Editing a minibinder against a YCII-related protein

The target is a YCII-related domain-containing protein from Acidobacteriaceae, and the sequence used here may be just one domain of it. The site in question combines helix, strand and loop residues.

Target sequence: MPPTRPRAENIPRNLKPYFIALFRAGERWNQTEGAEDLPAQQLTFLRTQFEAGVYRAAGPITDGGPISAMAIIEADSLEAAKSVAAQDPAVVAARLVVEVHTALLPALDAVRAEY

Starting binder, 70 residues long: SEKEYEELNELIAEMARIYAAGINPGAKGAIRSLIRKLESYIRRVKVPKYRYVAEMMAAELKQILAALNS

Predicted structure:
Amino acid sequence: MPPTRPRAENIPRNLKPYFIALFRAGERWNQTEGAEDLPAQQLTFLRTQFEAGVYRAAGPITDGGPISAMAIIEADSLEAAKSVAAQDPAVVAARLVVEVHTALLPALDAVRAEY
Amino acid sequence: SEKEYEELNELIAEMARIYAAGINPGAKGAIRSLIRKLESYIRRVKVPKYRYVAEMMAAELKQILAALNS
């Protein structure tokens, strides 16, 4: 008898590269003067990247930890993902700084199909 | 700032209830009320991260309200 076969929910399938952007407080994190439009500008940027299929998920992280926001990016390279994340208006304004990492995740559609 | 985190979580829960009830013209009053609460919280909150979250919530709700008014 083969060992208990892996259950679909316990063994990732169709792992593919994604890029994970983690955003932290930047130099101008506390500046509010002249920054009243940044939240709306950032939301517009996110919508553009969602519509282009570049961002697969993104948003603020709401706990008290040091990571203020995240994005899951589909791109051809780490450098392409870094370039897109650097265009975020909050990053351009130095409200946030961003780190980009490679990750392997099940394809988002495959996650729904598997269980 | 434990109280500020708890207050933020209550605002997030209120947002979740609005979404669960449905984003339609009937939600406008609740959306406007939550925006006012978020703006008050933004003025009072000392922890910058919680202010950032509340600012993004308020911006999102304002865009939803504008879409419902169009």
């Amino acid at each position: 008898m083969p060992p208990t076969r892996p259950r679909a929910e316990n063994i990732p399938r169709n792992l593919k590269p994604y890029f994970i952007a983690l955003f932290r407080a930047g130099e101008r994190w506390n500046q509010t003067e002249g920054a009243e439009d940044l939240p709306a500008q950032q939301l517009t940027f996110l919508r553009t990247q969602f519509e282009a299929g570049v961002y697969r998920a993104a948003g603020p992280i709401t706990d008290g930890g040091p990571i203020s926001a995240m994005a899951i990016i589909e791109a051809d390279s780490l450098e392409a993902a870094k370039s897109v994340a650097a265009q975020d208006p909050a990053v351009v304004a130095a409200r946030l700084v961003v780190e980009v990492h490679t990750a392997l995740l099940p394809a988002l559609d495959a996650v729904r199909a598997e269980y | 700032s434990e109280k500020e985190y708890e207050e933020l979580n209550e605002l997030i829960a209120e947002m979740a209830r609005i979404y669960a009830a449905g984003i339609n013209p009937g939600a406008k009053g609740a959306i406007r009320s939550l925006i006012r609460k978020l703006e008050s919280y933004i003025r009072r909150v000392k922890v910058p991260k919680y202010r950032y979250v509340a600012e993004m919530m308020a911006a999102e709700l304002k865009q939803i309200l504008a879409a419902l008014n169009s």

All structures and outcomes here are computed, not measured, with each verdict on binding drawn from a predicted interface. Each trial edits the reference, meaning the best binder so far. The first reference is the starting design, which cannot be placed reliably on the target.

What happens with Lys49Ala, Met56Leu and Gln63Leu? Predicted binding is essentially unchanged, and the edits are dropped. This variant does find a pose: its Ala49 rests on target Leu46 and Phe50, its Leu56 grazes Gln42 and Leu96, and its Leu63 lies against Trp29 and Asn30. These largely nonpolar contacts bring no clear advantage.

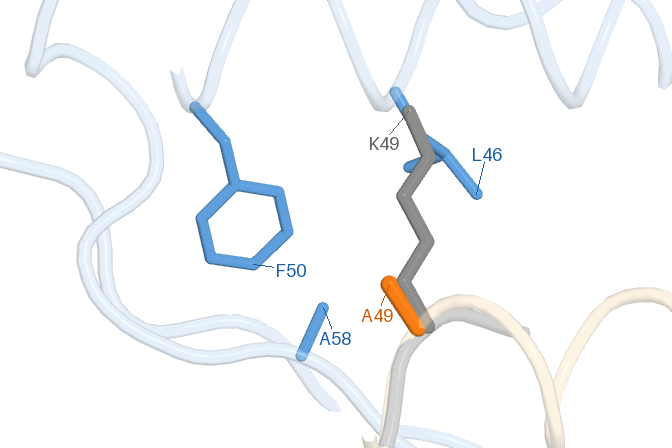
Lys49Ala near target Leu46, Phe50 and Ala58, with the old binder laid onto the new pose, the old side chain gray, the new one orange and target residues blue. Here and below, any dashes link polar atoms that lie close in one sampled model; the text goes by what most predictions agree on, which may be fewer bonds.

How do Ile12Thr, Tyr52Ala and Gln63Thr fare? They are predicted to impair binding. All three shrink a side chain, but neither design has a dependable pose, so contacts cannot explain the loss.

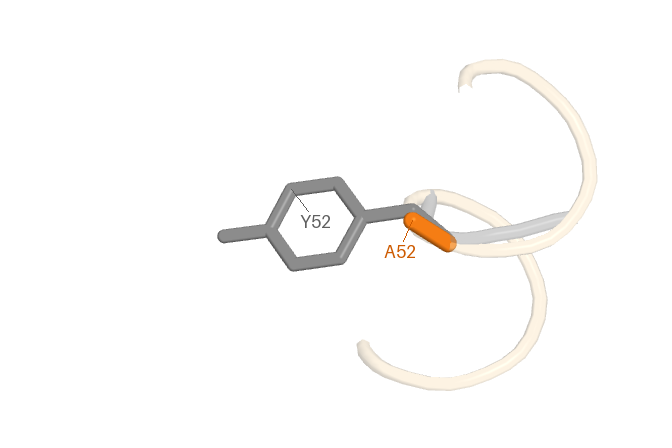
Tyr52Ala, with the old binder laid onto the new pose and no target residue close enough to draw.

What about Tyr5Asn, Asn24Ser and Ala67Lys? The variant scores about level with the reference, which stays. The binder's placement remains uncertain.

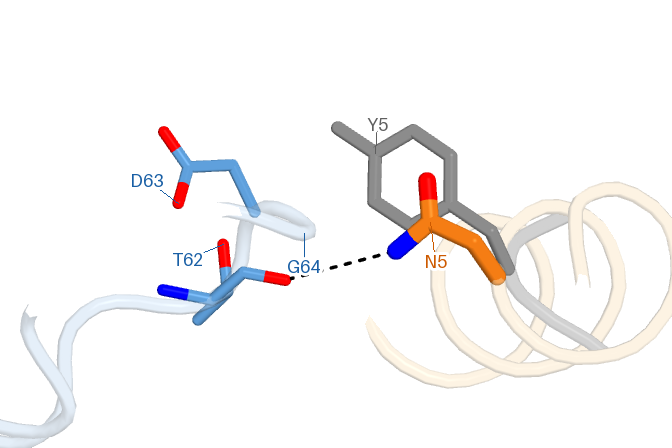
Tyr5Asn beside target Thr62, Asp63 and Gly64.

Do Lys49Arg, Met56His and Ala59Ile help or hurt? They are expected to hurt. All lie on the binder's third helix, and there is again no trustworthy pose to interpret.

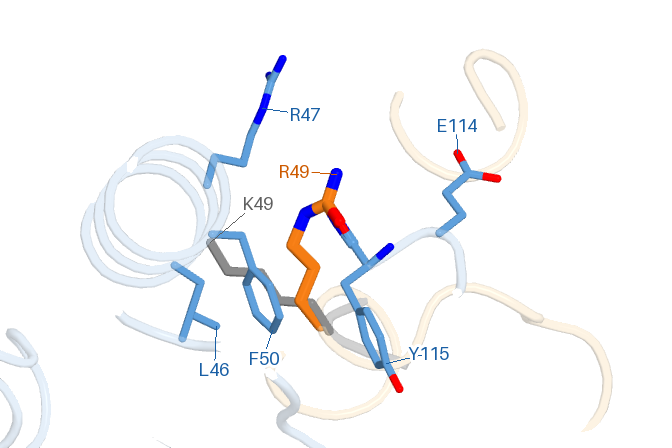
Lys49Arg near target Leu46, Arg47 and Phe50, with the old binder laid onto the new pose.

What follows from Tyr5His and Tyr19Lys? Predicted binding is far stronger, and this variant becomes the reference. The binder now has a defined pose. On its first helix, His5 hydrogen-bonds to the backbone of target Thr62 and leans on Asp63, while binder Lys19 makes no lasting contact. A loop's exposed backbone offers partners for a polar side chain, which may favor histidine, but neither edit is tested alone.

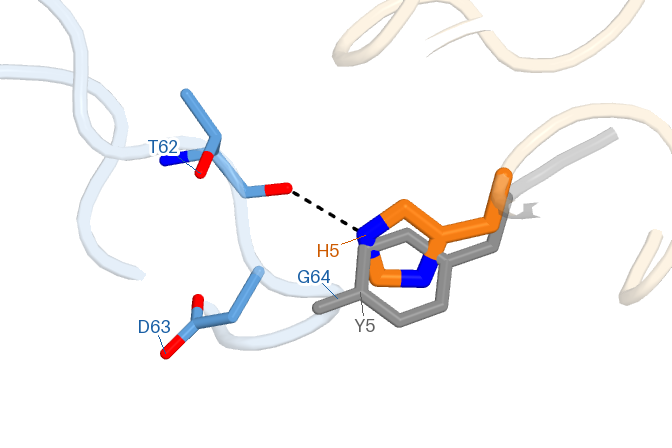
Tyr5His beside target Thr62, Asp63 and Gly64.

How does the binder respond to His5Leu, Ala59Glu and Ala67Glu? It scores far below the reference. Its Leu5 cannot make histidine's hydrogen bond and only brushes target Thr62 and Gly64. Its Glu59 reaches target Ala40 and Leu43 as well as Pro39, and its Glu67 has no steady partner. Binder Tyr52 and Glu55 also lose their packing against target Pro60 and Pro39, respectively. The missing hydrogen bond is one plausible cause.

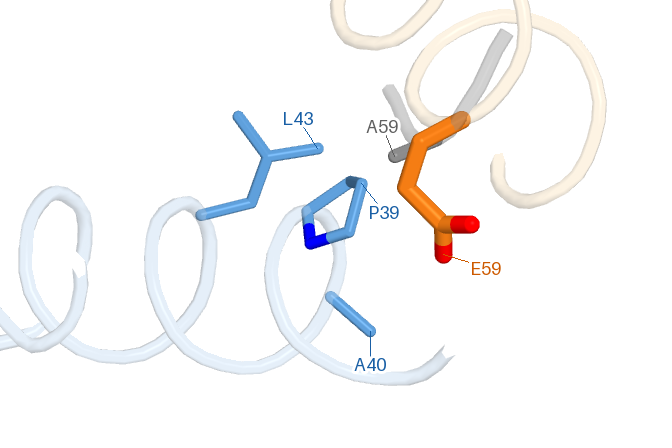
Ala59Glu with target Pro39, Ala40 and Leu43.

What do Glu55Gln, Met56Ala and Ala59Leu do? Predicted binding is greatly reduced, and the pose becomes uncertain. In the reference, Glu55 forms a salt bridge with target Arg95, Met56 nestles against target Pro39, Gln42 and Leu43, and Ala59 touches that same proline. Removing both the charge and the long nonpolar side chain probably costs important support.

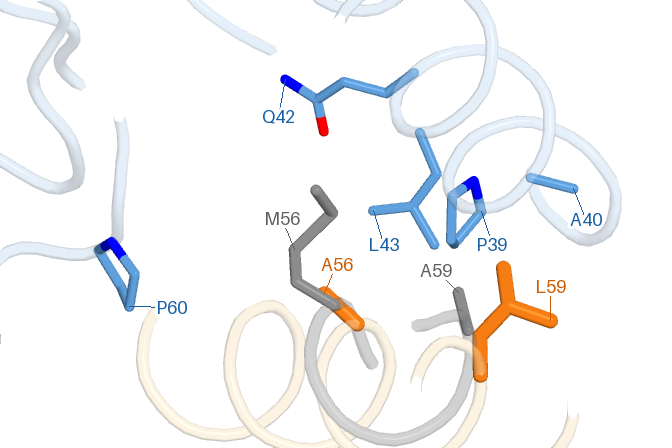
Ala59Leu and Met56Ala near target Pro39, Gln42 and Leu43.

Where do His5Asn and Glu60Leu leave the design? Predicted binding is weaker. Binder Asn5 keeps the hydrogen bond to target Thr62 but lacks histidine's packing on Asp63. Binder Leu60, like the glutamate, only skims target Leu43. Contacts also shift along the third helix, so keeping that hydrogen bond appears insufficient by itself.

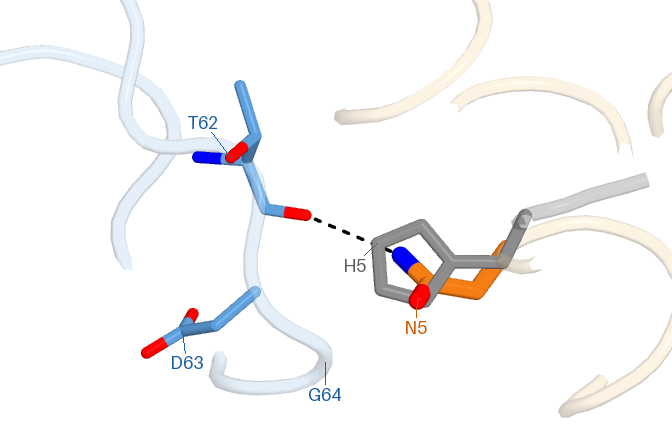
His5Asn beside target Thr62, Asp63 and Gly64.

And His5Pro, Ala59Val and Glu60Leu? They are predicted to impair binding severely, and no reliable pose remains. Proline cannot donate the hydrogen bond to target Thr62 and may distort the first helix, although the other edits could contribute.

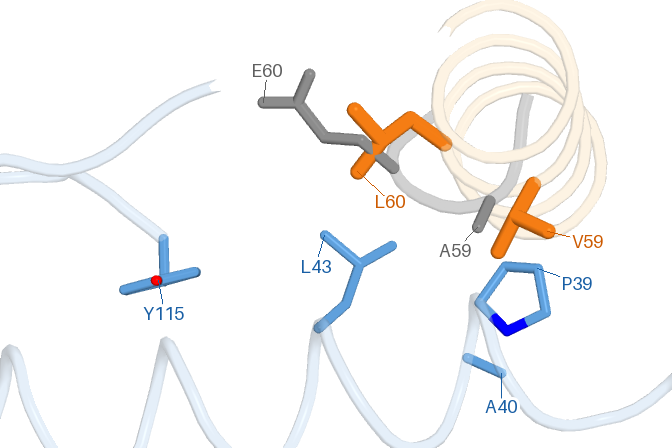
Ala59Val and Glu60Leu near target Pro39, Ala40, Leu43 and Tyr115.

What is the effect of Ala59Val with Gln63Trp? The pair is expected to hurt. Binder Val59 adds target Ala40 and Leu43 to alanine's contact with Pro39. Binder Trp63 covers target Leu43, Thr44 and Arg47, where glutamine meets only Leu43. The contacts do not explain the decline, but they show that touching more of the target need not help.

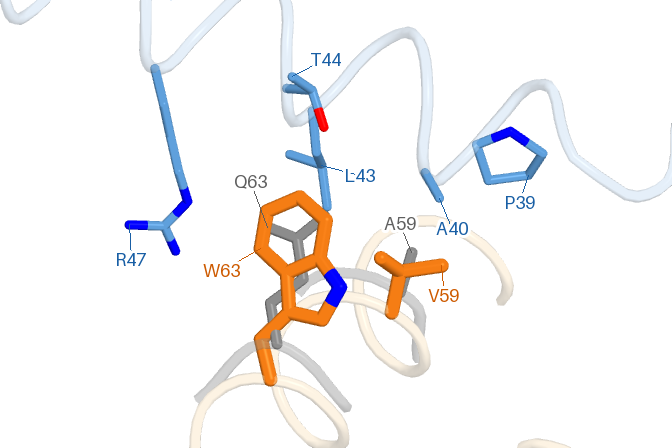
Gln63Trp and Ala59Val with target Pro39, Ala40, Leu43, Thr44 and Arg47.

How do Glu2Arg, Val53Ile and Ala59Glu compare? Predicted binding is improved, and all three are carried forward. Binder Ile53, one carbon larger than valine, retains target Thr62 and reaches Pro60. Binder Glu59 spreads from target Pro39 onto Ala40 and Leu43, presumably using its nonpolar stem, while position 2 still has no stable contact.

Elsewhere, binder Pro48, Lys49 and Arg51 gain packing on target Ala25, Ser68 and Trp29, respectively, as binder Tyr52 and Glu55 lose some. The helix may simply fit better overall. Ala59Glu has now appeared in both a loss and a gain, so the accompanying edits matter.

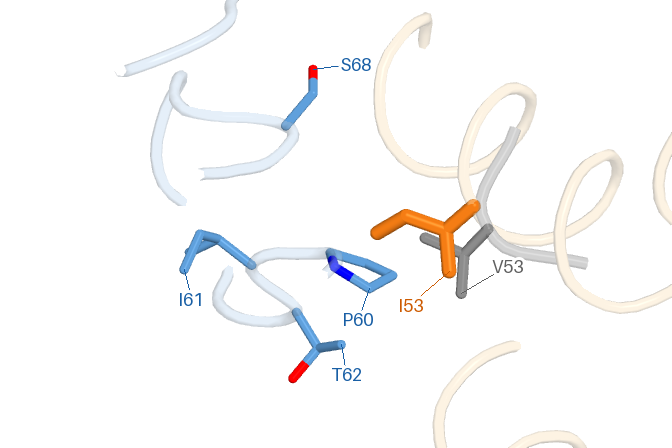
Val53Ile with target Pro60, Ile61, Thr62 and Ser68.

What comes of Pro48Val and Glu60Met? Predicted binding is much weaker. Binder Pro48 sits against target Ala25 and Trp29, whereas valine meets Trp29 and Asn30. Binder Met60 makes only glancing contact with target Leu43 and Tyr115. Binder Arg51 loses target Trp29, and binder Tyr52 trades packing on Gln42 for Ser68. Proline's rigidity at the start of the third helix may help position these neighbors.

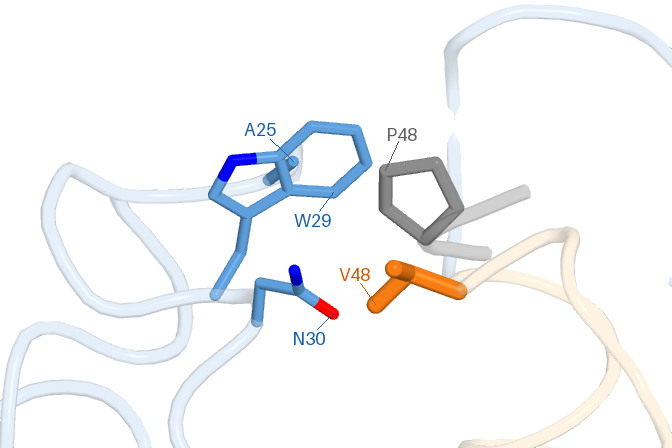
Pro48Val with target Ala25, Trp29 and Asn30.

What about His5Leu, Asn9Gln and Met57Ala? They are predicted to improve binding, giving a new reference. Binder Leu5 gives up the hydrogen bond but lies against target Asp63 and Gly64. Binder Gln9, longer than the asparagine that only grazes target Thr62, now bonds to that residue's backbone. Position 57 has no steady contact either way. Binder Arg51 gains a hydrogen bond to target Asn30 and binder Tyr52 gains packing on Ser68, while binder Ile12 and Ile53 lose Thr62.

Glutamine seems to take over histidine's bonding role. That could explain why Leu5 is accommodated here, unlike in the earlier variant that retains Asn9, though that variant differs in other ways too.

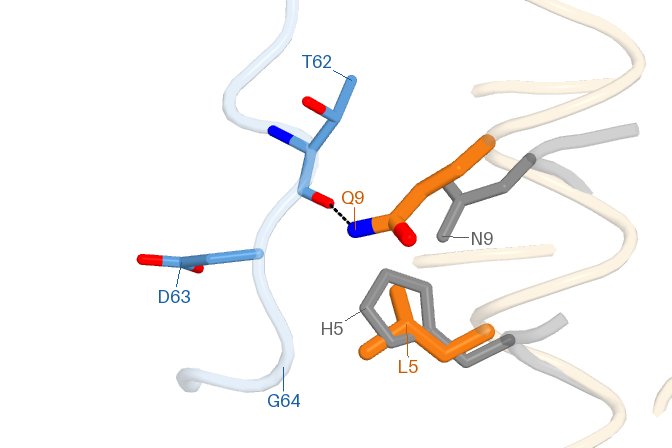
His5Leu and Asn9Gln beside target Thr62, Asp63 and Gly64.

How do Lys46His, Lys49Arg and Gln63Arg turn out? The variant scores far below the reference and cannot be placed with confidence. In the reference, Lys49 hydrogen-bonds to the backbone of target Ile61, Asp63, Gly65 and Ile67 and forms a salt bridge with Asp63. Arginine keeps the charge, but its broad, flat tip may not fit a loop that surrounds lysine's compact amino group. Binder Gln63 hydrogen-bonds to target Arg47, which another arginine could repel. Binder Lys46 only brushes target Trp29, making its replacement a less likely cause.

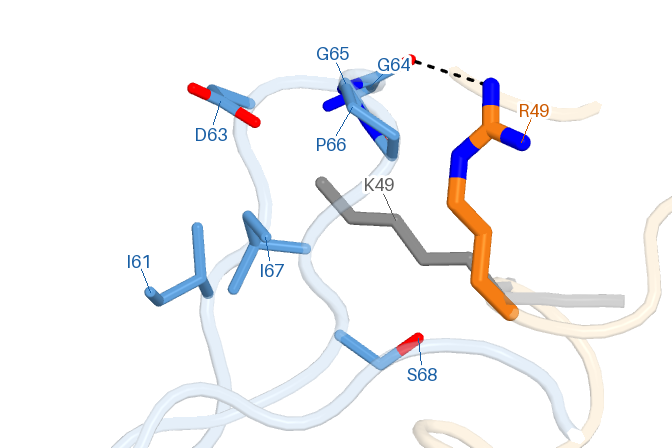
Lys49Arg with the target segment from Ile61 to Ser68.

Do Asn24Gly, Val47Ser and Ile53Val help or hurt? They are expected to hurt. The two binder loop positions have no persistent target contact before or after, and binder Val53 still touches target Pro60. Binder Tyr50 gains packing on target Gly64, but binder Arg51 loses its bond to Asn30. That loss, the smaller side chain at 53 or altered loop flexibility could be responsible.

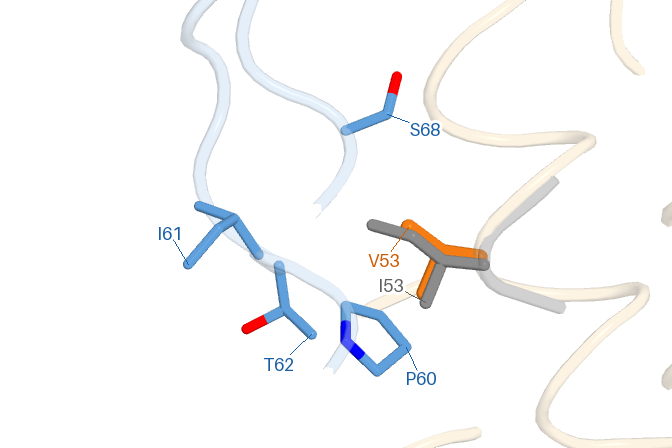
Ile53Val with target Pro60, Ile61, Thr62 and Ser68.

What changes with Met15Ile and Ala16Ser? Predicted binding is about the same, and the reference stays. Neither first-helix position steadily engages the target in either design, which fits the neutral result.

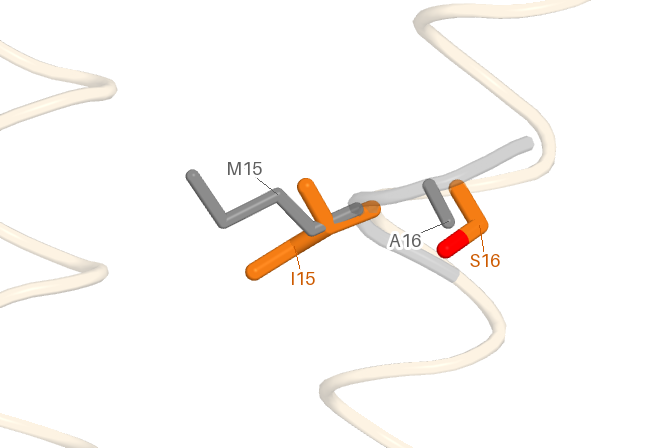
Met15Ile and Ala16Ser, with no target residue close enough to draw.

The best design overall is the reference produced by His5Leu, Asn9Gln and Met57Ala. Relative to the start, it carries Glu2Arg, Tyr5Leu, Asn9Gln, Tyr19Lys, Val53Ile, Met57Ala and Ala59Glu. Its predicted binding is far stronger, and its interface is modelled with confidence.

Final sequence: SRKELEELQELIAEMARIKAAGINPGAKGAIRSLIRKLESYIRRVKVPKYRYIAEMAAEELKQILAALNS

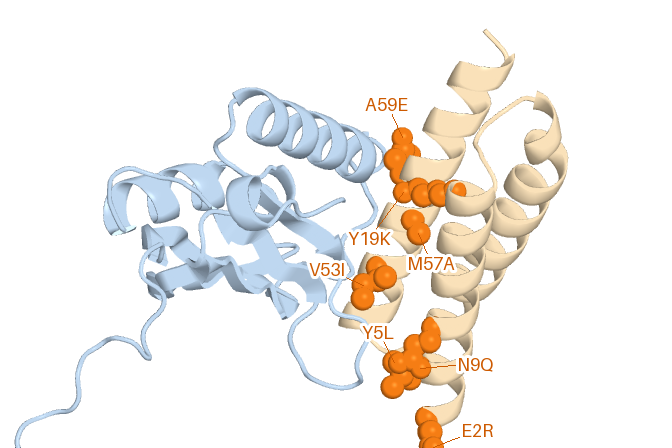
The whole final complex, with the target pale blue, the binder pale orange and side chains that differ from the start as orange spheres.

For this target, the predictions favor a binder whose third helix carries most of the interface. They favor lysine at 49 to engage the target loop around Asp63, an acidic residue at 55 facing target Arg95, and a neutral hydrogen-bonding residue at 63 facing target Arg47. Binder Pro48 fits against target Ala25 and Trp29, binder Arg51 bonds to Asn30, and binder Tyr52 offers both a hydrogen bond to Gln42 and a ring to pack on Ser68 and Leu96. Further packing comes from binder Ile53 on target Pro60, and from binder Met56 and Glu59 on target Pro39 and Leu43. On the first helix, the favored pairing is a packing side chain at 5 with a donor that reaches the backbone of target Thr62, as binder Leu5 and Gln9 provide.

The predictions disfavor variants with proline at 5, valine at 48, arginine at 49, tryptophan or arginine at 63, or the joint loss of Glu55 and Met56. Because every trial combines edits, these preferences are inferences about individual positions and are best supported in the combinations tried.